Side chains at the interface of a minibinder and an oxidoreductase

The target was an NAD(P)H-dependent oxidoreductase from Pseudomonadota, or possibly one domain of it.

Target sequence: MQALIVVAHPDQGSFTHAAAGEVARAIVEAGHQVERVDLCEEGFDPRFGAADLALFRSGAALPDDVLAEQRRLDRADALVLVYPIYWWSFPAILKGWIDRVFTSGWAYAERPDGSLEKKLGHLDVHLLAVGGANLRTFARHGYFAAMRTQIDHGIFDYVGAPVRSSELLLHPEAGFPDTALATARRIGQQVFA

The starting design was an 88-residue minibinder: SKKNLTPEQKKELAEDIVDLFIFLQEAEEAERESSSPFEHNYNQALAVFKEALDELMAAEGGKEALEAALAARGPEVTRRFYEFVRAQ

A model of the two together, with the target as the first chain:
Amino acid sequence: MQALIVVAHPDQGSFTHAAAGEVARAIVEAGHQVERVDLCEEGFDPRFGAADLALFRSGAALPDDVLAEQRRLDRADALVLVYPIYWWSFPAILKGWIDRVFTSGWAYAERPDGSLEKKLGHLDVHLLAVGGANLRTFARHGYFAAMRTQIDHGIFDYVGAPVRSSELLLHPEAGFPDTALATARRIGQQVFA
Amino acid sequence: SKKNLTPEQKKELAEDIVDLFIFLQEAEEAERESSSPFEHNYNQALAVFKEALDELMAAEGGKEALEAALAARGPEVTRRFYEFVRAQ
């Protein structure tokens, strides 16, 4: 089995990258393969532009960078996203990766009767979101539910990709960083269990 | 225990306790819809909830503050809250 691990943090020395390393190591130790993508280091362009719009409107050719990312996903049996929480959501580079990569005809399709065909039912999803706010803050403002609605449901359930893990790794919580790294390791052990 | 909580601090803590309860309910629902996506956060939230509840209930007027926060959410939330607490 192969996992695609996508990391969206500009600092390779960050906790976000350390957590991604724990997931990757656990998958490899379980006898599986990992392909790792650092969106910030690769300079992935998150901007939905004229070429993306032409594809959406008229079925123009896939931009080369979008096709390359879809090929990475096609090789994967699981997708692991490891990212910092920016403004209670995905960082812009990761959101743009979703916007541009999850195209009609590849991630979903409209059937002739107007119903939705969900095309990513074979792709298991694991979400590790790293944050600086505590759980009381997430509860107080409903950020947990808002993130679940927009991300777990609004992206992955919509395209049929089952979310198997979705965890907040929060700096202020007791036992950080050790408990958060242990959670990342546990998720990596469970990806293909 | 914090016996020097101001009325504003008691109100905020009581509201946070009720919001943590709702978080825990949402996490339980998410788990039923998929395999354990929030297991770590559920356990963390439960620990924070119990600590906050203990702190509020030790404070003078804490029970009244909790009752007010629950009343603001309605009788169904209130009933489910006490069922949840009793089960813990």
């Amino acid at each position: 089995m192969q996992a695609l691990i996508v990391v969206a943090h500009p600092d390779q020395g960050s906790f976000t990258h350390a957590a991604a390393g724990e997931v990757a190591r656990a998958i490899v130790e379980a006898g599986h393969q990992v392909e790792r993508v650092d969106l910030c280091e690769e300079g992935f362009d998150p901007r939905f532009g004229a070429a993306d719009l032409a594809l959406f409107r008229s079925g123009a050719a896939l931009p080369d960078d979008v096709l390359a990312e879809q090929r990475r996903l096609d090789r994967a049996d699981a997708l692991v996203l490891v990212y910092p929480i920016y403004w209670w959501s995905f960082p812009a580079i990761l959101k743009g990766w979703i916007d541009r990569v999850f195209t009609s005809g590849w991630a979903y399709a409209e059937r002739p009767d107007g119903s939705l065909e969900k095309k990513l039912g074979h792709l298991d999803v694991h979400l590790l979101a790293v944050g600086g706010a505590n759980l009381r803050t997430f509860a107080r403002h409903g950020y947990f539910a808002a993130m679940r609605t927009q991300i777990d449901h609004g992206i992955f359930d919509y395209v049929g990709a089952p979310v198997r893990s979705s965890e907040l790794l929060l700096h202020p919580e007791a036992g950080f960083p050790d408990t958060a790294l242990a959670t990342a390791r546990r998720i990596g052990q469970q990806v293909f269990a | 225990s914090k016996k020097n909580l101001t009325p504003e601090q008691k109100k905020e803590l009581a509201e946070d306790i009720v919001d943590l309860f709702i978080f825990l309910q949402e996490a339980e629902e998410a788990e039923r819809e998929s395999s354990s996506p929030f297991e770590h956060n559920y356990n963390q939230a439960l620990a924070v909830f119990k600590e906050a509840l203990d702190e509020l209930m030790a404070a003078e007027g804490g029970k009244e503050a909790l009752e007010a926060a629950l009343a603001a959410r309605g009788p169904e939330v209130t009933r489910r809250f006490y069922e949840f607490v009793r089960a813990q």

The site on the target had two neighbouring parts. A helical surface presented the nonpolar L135, A139 and F144 among the arginines R136, R140 and R148, and beside it ran a strand from S165 to L169. The binder laid its first helix along the helical surface, while the following loop and the start of its second helix met the strand.

All structures, and all judgments of whether binding rose, fell or held steady, came from computation rather than measurement. Each candidate carried one substitution and was compared with the incumbent, the best design up to that point.

The first candidate carried A52L, in the binder's second helix, where alanine had no lasting contact with the target. Computed binding went up, and this design became the incumbent. The leucine rested against the target's R136. Arginine has a hydrocarbon stem beneath its charged tip, and the longer side chain probably reached surface that alanine could not.

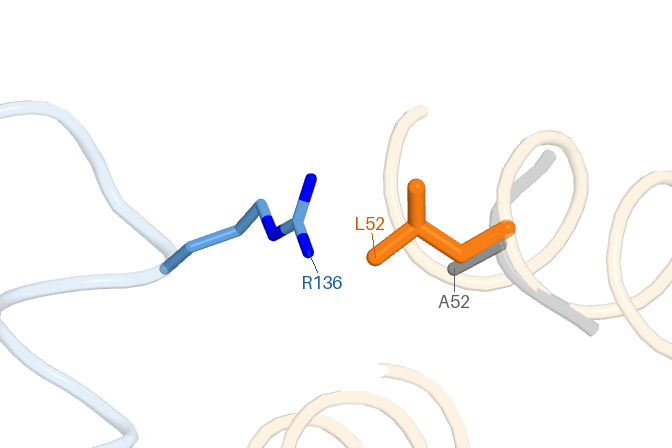
A52L beside the target's R136, with the old side chain in gray, the new one in orange and the target in blue. The close-ups each come from a single predicted structure, whose polar contacts are dashed; the text goes by what most predictions agree on, which may be fewer bonds.

D16L replaced a first-helix aspartate that formed salt bridges with the target's R136 and R140. Computed binding went down sharply, and the candidate was dropped. No reliable bound structure emerged, but the likely cost was the negative charge, since leucine cannot pair electrostatically with either arginine.

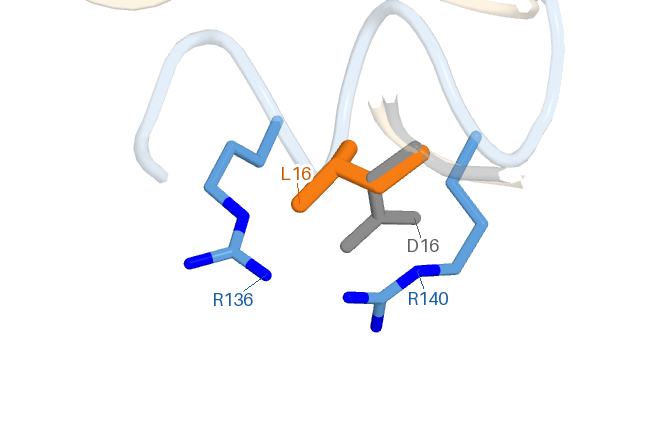
D16L laid onto the earlier design's pose, with the target's R136 and R140.

Near the other end of that helix, E33D shortened a glutamate that was paired with the target's R148. The result was a large fall in computed binding, so glutamate stayed. The complex could not be modelled with confidence. Aspartate has the same charge but one methylene fewer, which suggested that reach mattered here.

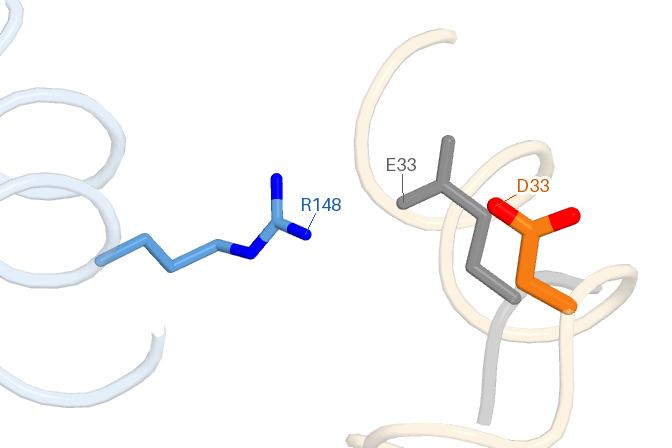
E33D overlaid on the earlier pose, near the target's R148.

N41H altered a second-helix residue facing the strand. The asparagine lay against the target's E167 and L168, hydrogen bonding to the backbone of L168 and, through its own backbone, to E167. Computed binding dropped steeply, and the incumbent stood. The binder's placement became uncertain, perhaps because a rigid imidazole ring could not fit so close to the strand.

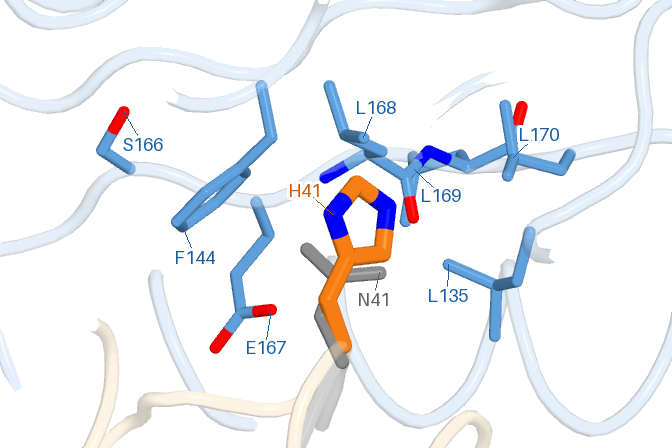
N41H placed on the earlier pose, among the target's L135, F144 and S166 to L170.

In A30R, the residue replaced was a first-helix alanine that touched the target's R148. Computed binding fell far below the incumbent's. There was no dependable structure to inspect, though a long, positive side chain beside a target arginine could have caused both crowding and repulsion.

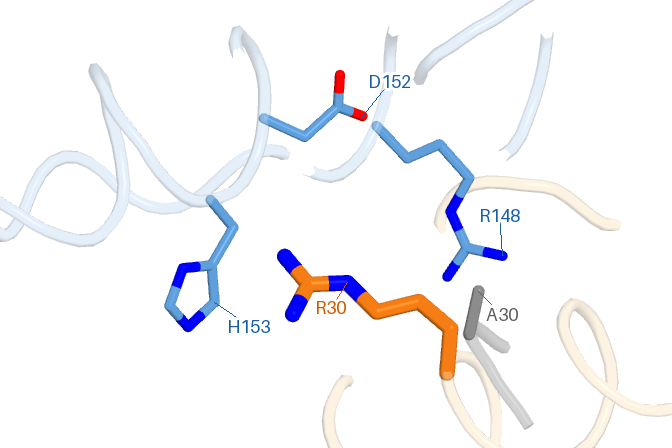
A30R with the target's R148, D152 and H153.

Q44K changed a second-helix glutamine that lay against the target's L135 and E173. Computed binding went down, and glutamine was retained. The lysine made salt bridges with the target's E167 and E173 and a hydrogen bond to the backbone of L168. However, it left L135, and among other rearrangements the binder's E39 and H40 lost their backbone hydrogen bonds to E167. The new charge pairs may have been worth less than the arrangement they disturbed.

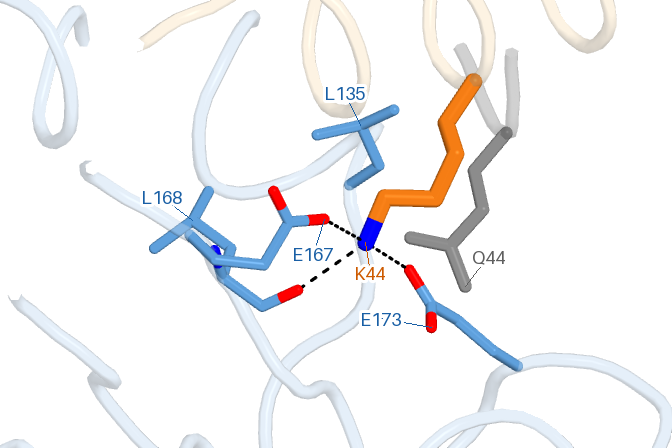
Q44K among the target's L135, E167, L168 and E173.

D19A trimmed a first-helix aspartate that touched the target's A139 and R140 without forming a salt bridge. Computed binding rose, and the substitution joined A52L in the incumbent. Alanine kept only the contact with A139, and some packing elsewhere lapsed, including that of the binder's A30 on R148. The contacts did not explain the gain, although one possibility was relief from partly burying an unpaired carboxylate.

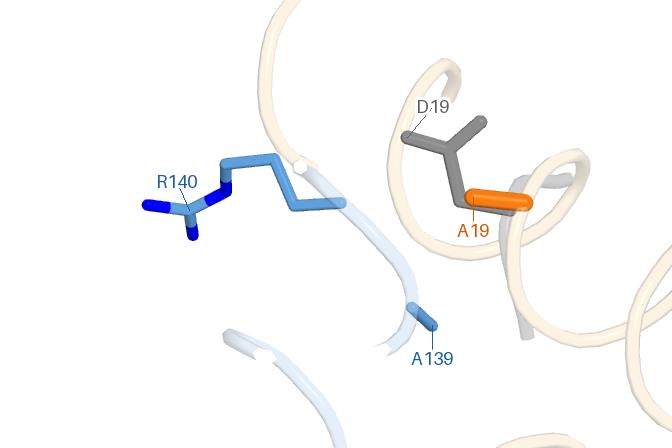
D19A next to the target's A139 and R140.

E12Y put an aromatic ring in place of a first-helix glutamate that formed a salt bridge with the target's R140. This lowered computed binding and was not kept. The tyrosine found no stable partner on the target, and the return of the contact between the binder's A30 and R148 apparently did not make up for the lost charge pair.

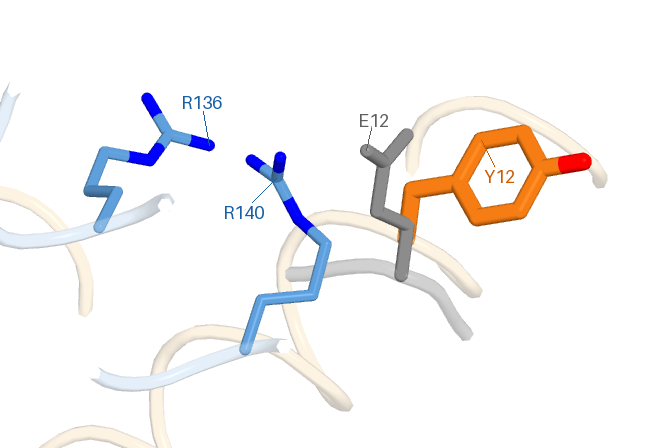
E12Y with the target's R136 and R140.

D16M exchanged the aspartate that leaned on the target's R136 and paired with both R136 and R140. Computed binding went down, leaving the incumbent in place. Methionine packed against the target's A139 and R140 as the binder shifted, so that its L20 and F23 gained contacts while its A19, P37 and F38 lost some. Taken with D16L, this suggested that nonpolar packing was a poor replacement for a carboxylate beside these arginines.

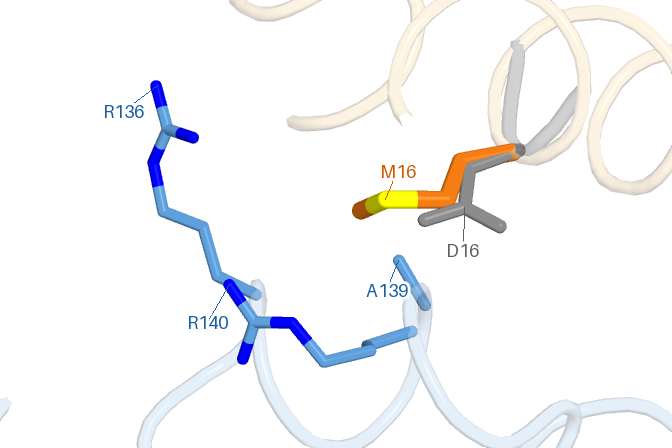
D16M with the target's R136, A139 and R140, the old binder laid onto the new pose.

At the start of the second helix, E39S replaced a glutamate that made a salt bridge with the target's R186 and used its backbone to hydrogen bond with E167. Computed binding was essentially unchanged, and the incumbent was retained. Serine only grazed E167, and the binder's P37 lost contact with the target's S165. The bridge to R186 seemed to contribute little, as is common for charge pairs exposed to water.

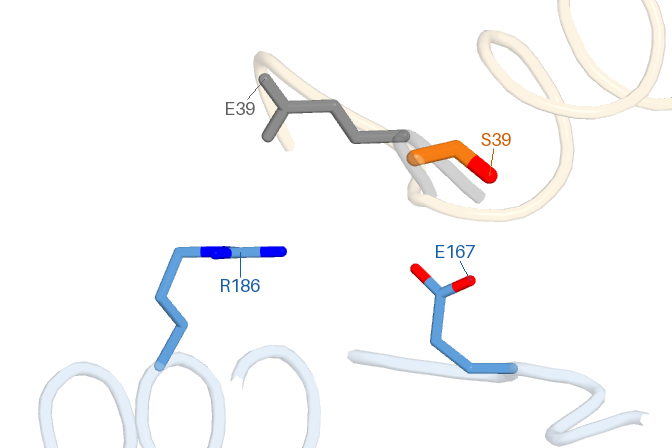
E39S near the target's E167 and R186.

H40K changed the adjacent histidine, which sat against the target's E167 and T183, with a hydrogen bond to T183 and another from its backbone to E167. Computed binding went down by a wide margin, and histidine stayed. No trustworthy pose was obtained. A flexible lysine presumably could not reproduce the ring's packing and hydrogen-bond geometry, even with an acidic residue nearby.

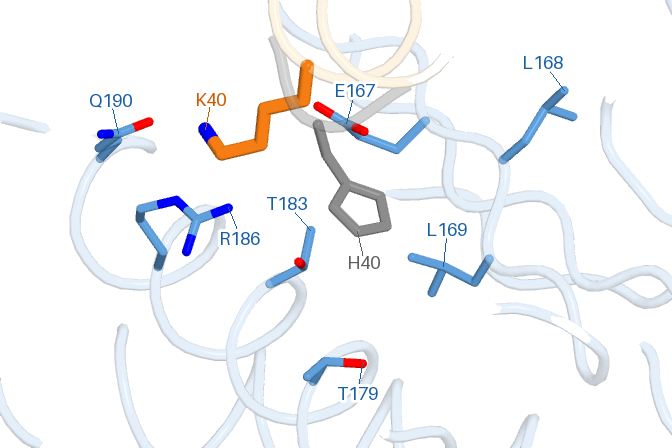
H40K among the target's E167 to L169, T179, T183, R186 and Q190.

N41T put threonine in place of the asparagine that packed and hydrogen bonded along the target's E167 and L168. Computed binding went up, giving a new incumbent. Threonine preserved the hydrogen bonds and added one from its side chain to E167. Elsewhere, the binder's F23 and A27 met the target's A139 and F144 respectively, and its Q44 traded contact with L135 for a hydrogen bond to the backbone of A174. A compact hydroxyl-bearing residue probably fitted the strand better than asparagine or histidine.

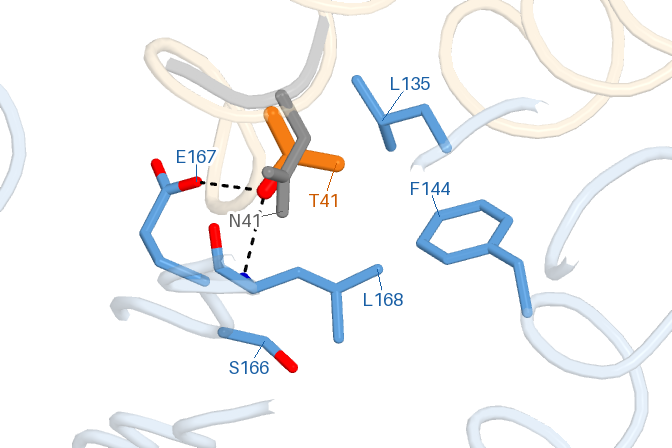
N41T with the target's L135, F144 and S166 to L168.

One helical turn along, A45L enlarged an alanine that only brushed the target's L135. A large loss of computed binding followed, and the candidate was set aside. Leucine did pack against L135, but the binder's A27 came away from the target's F144. The added bulk may have wedged the surfaces apart, although these modest contact changes did not account for the size of the loss.

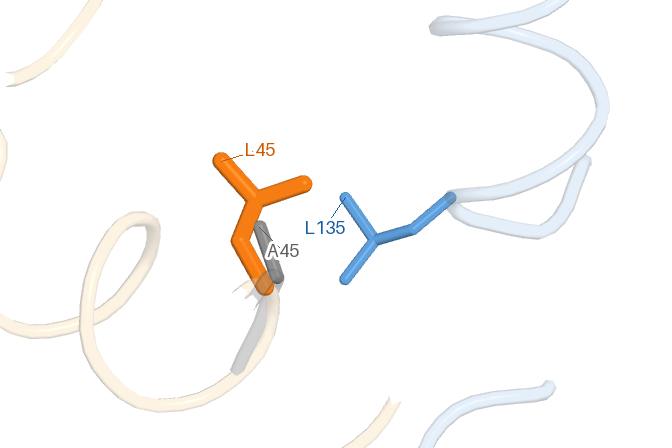
A45L beside the target's L135.

T41R replaced the threonine that hydrogen bonded to the target's E167 and L168 and rested on L168. Computed binding fell heavily, so threonine remained. Arginine reached the target's F144 and the backbone of S166, but brought its positive charge close to R148. The binder's P37 also lost its contact with S165 and its backbone hydrogen bond with S166. As with histidine, size was the likely difficulty, here compounded by repulsion.

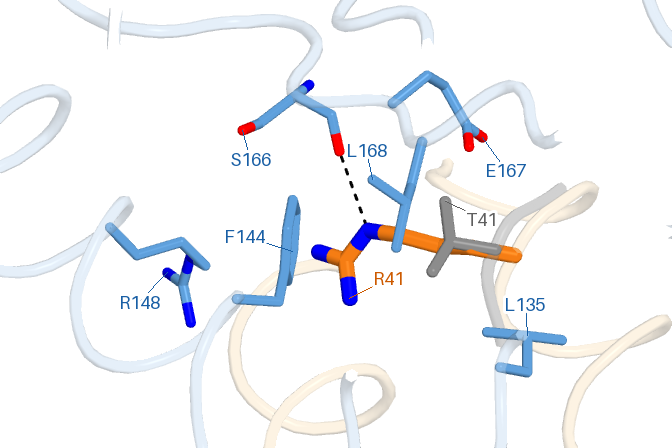
T41R among the target's L135, F144, R148 and S166 to L168.

In the binder's loop, P37S replaced a proline that touched the target's S165 and shared a backbone-to-backbone hydrogen bond with S166. Computed binding went up, and the substitution was kept. The serine backbone bonded to those of both R164 and S166. The binder's S35 gained a hydrogen bond to the target's R164, its S36 to the backbone of V163, and its H40 to the backbone of L168, while its A27 left F144. Proline lacks an amide hydrogen, so supplying one probably let the loop pair further along the strand.

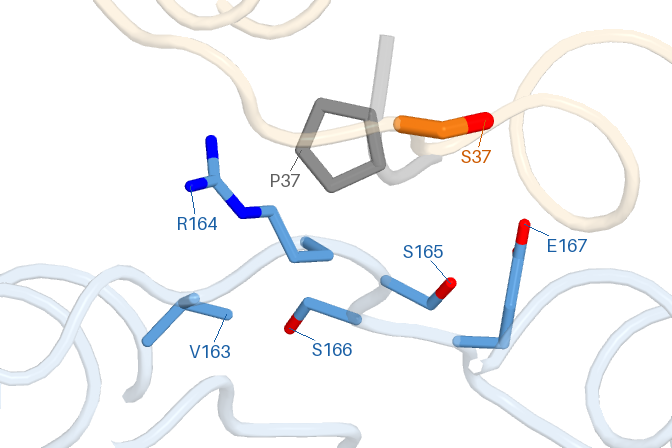
P37S alongside the target's V163 to E167.

The best design overall combined A52L, D19A, N41T and P37S, and its computed binding was far above that of the start.

Final sequence: SKKNLTPEQKKELAEDIVALFIFLQEAEEAERESSSSFEHTYNQALAVFKELLDELMAAEGGKEALEAALAARGPEVTRRFYEFVRAQ

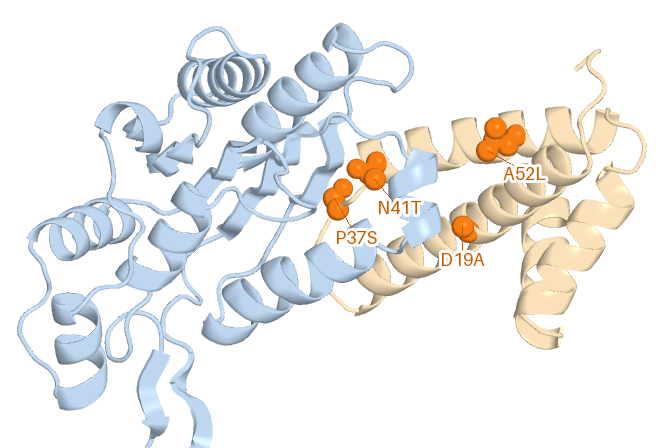
The whole final complex, with the target in pale blue, the binder in pale orange and the side chains that differ from the start as orange spheres.

Against the target's helical surface, the predictions favored acidic side chains at binder positions 12 and 16, paired with R140 and, for position 16, with R136 as well. They preferred alanine to aspartate at 19, opposite A139, and leucine to alanine at 52, against R136. The binder's L20, F23 and F38 covered the target's nonpolar patch of L135, A139 and F144, but were never varied. Glutamate was strongly preferred to aspartate at 33, although its salt bridge was absent from the final model, leaving the reason uncertain.

Along the target's strand, the predictions favored a close, hydrogen-bonded fit, with serine offering a backbone amide at binder position 37, histidine at 40 and a small, polar threonine at 41. Position 39 tolerated serine. They disfavored replacing the acids at 12 and 16 with aromatic or nonpolar residues, adding bulk at 41 or 45, and placing long, positive side chains at 30, 40, 41 or 44.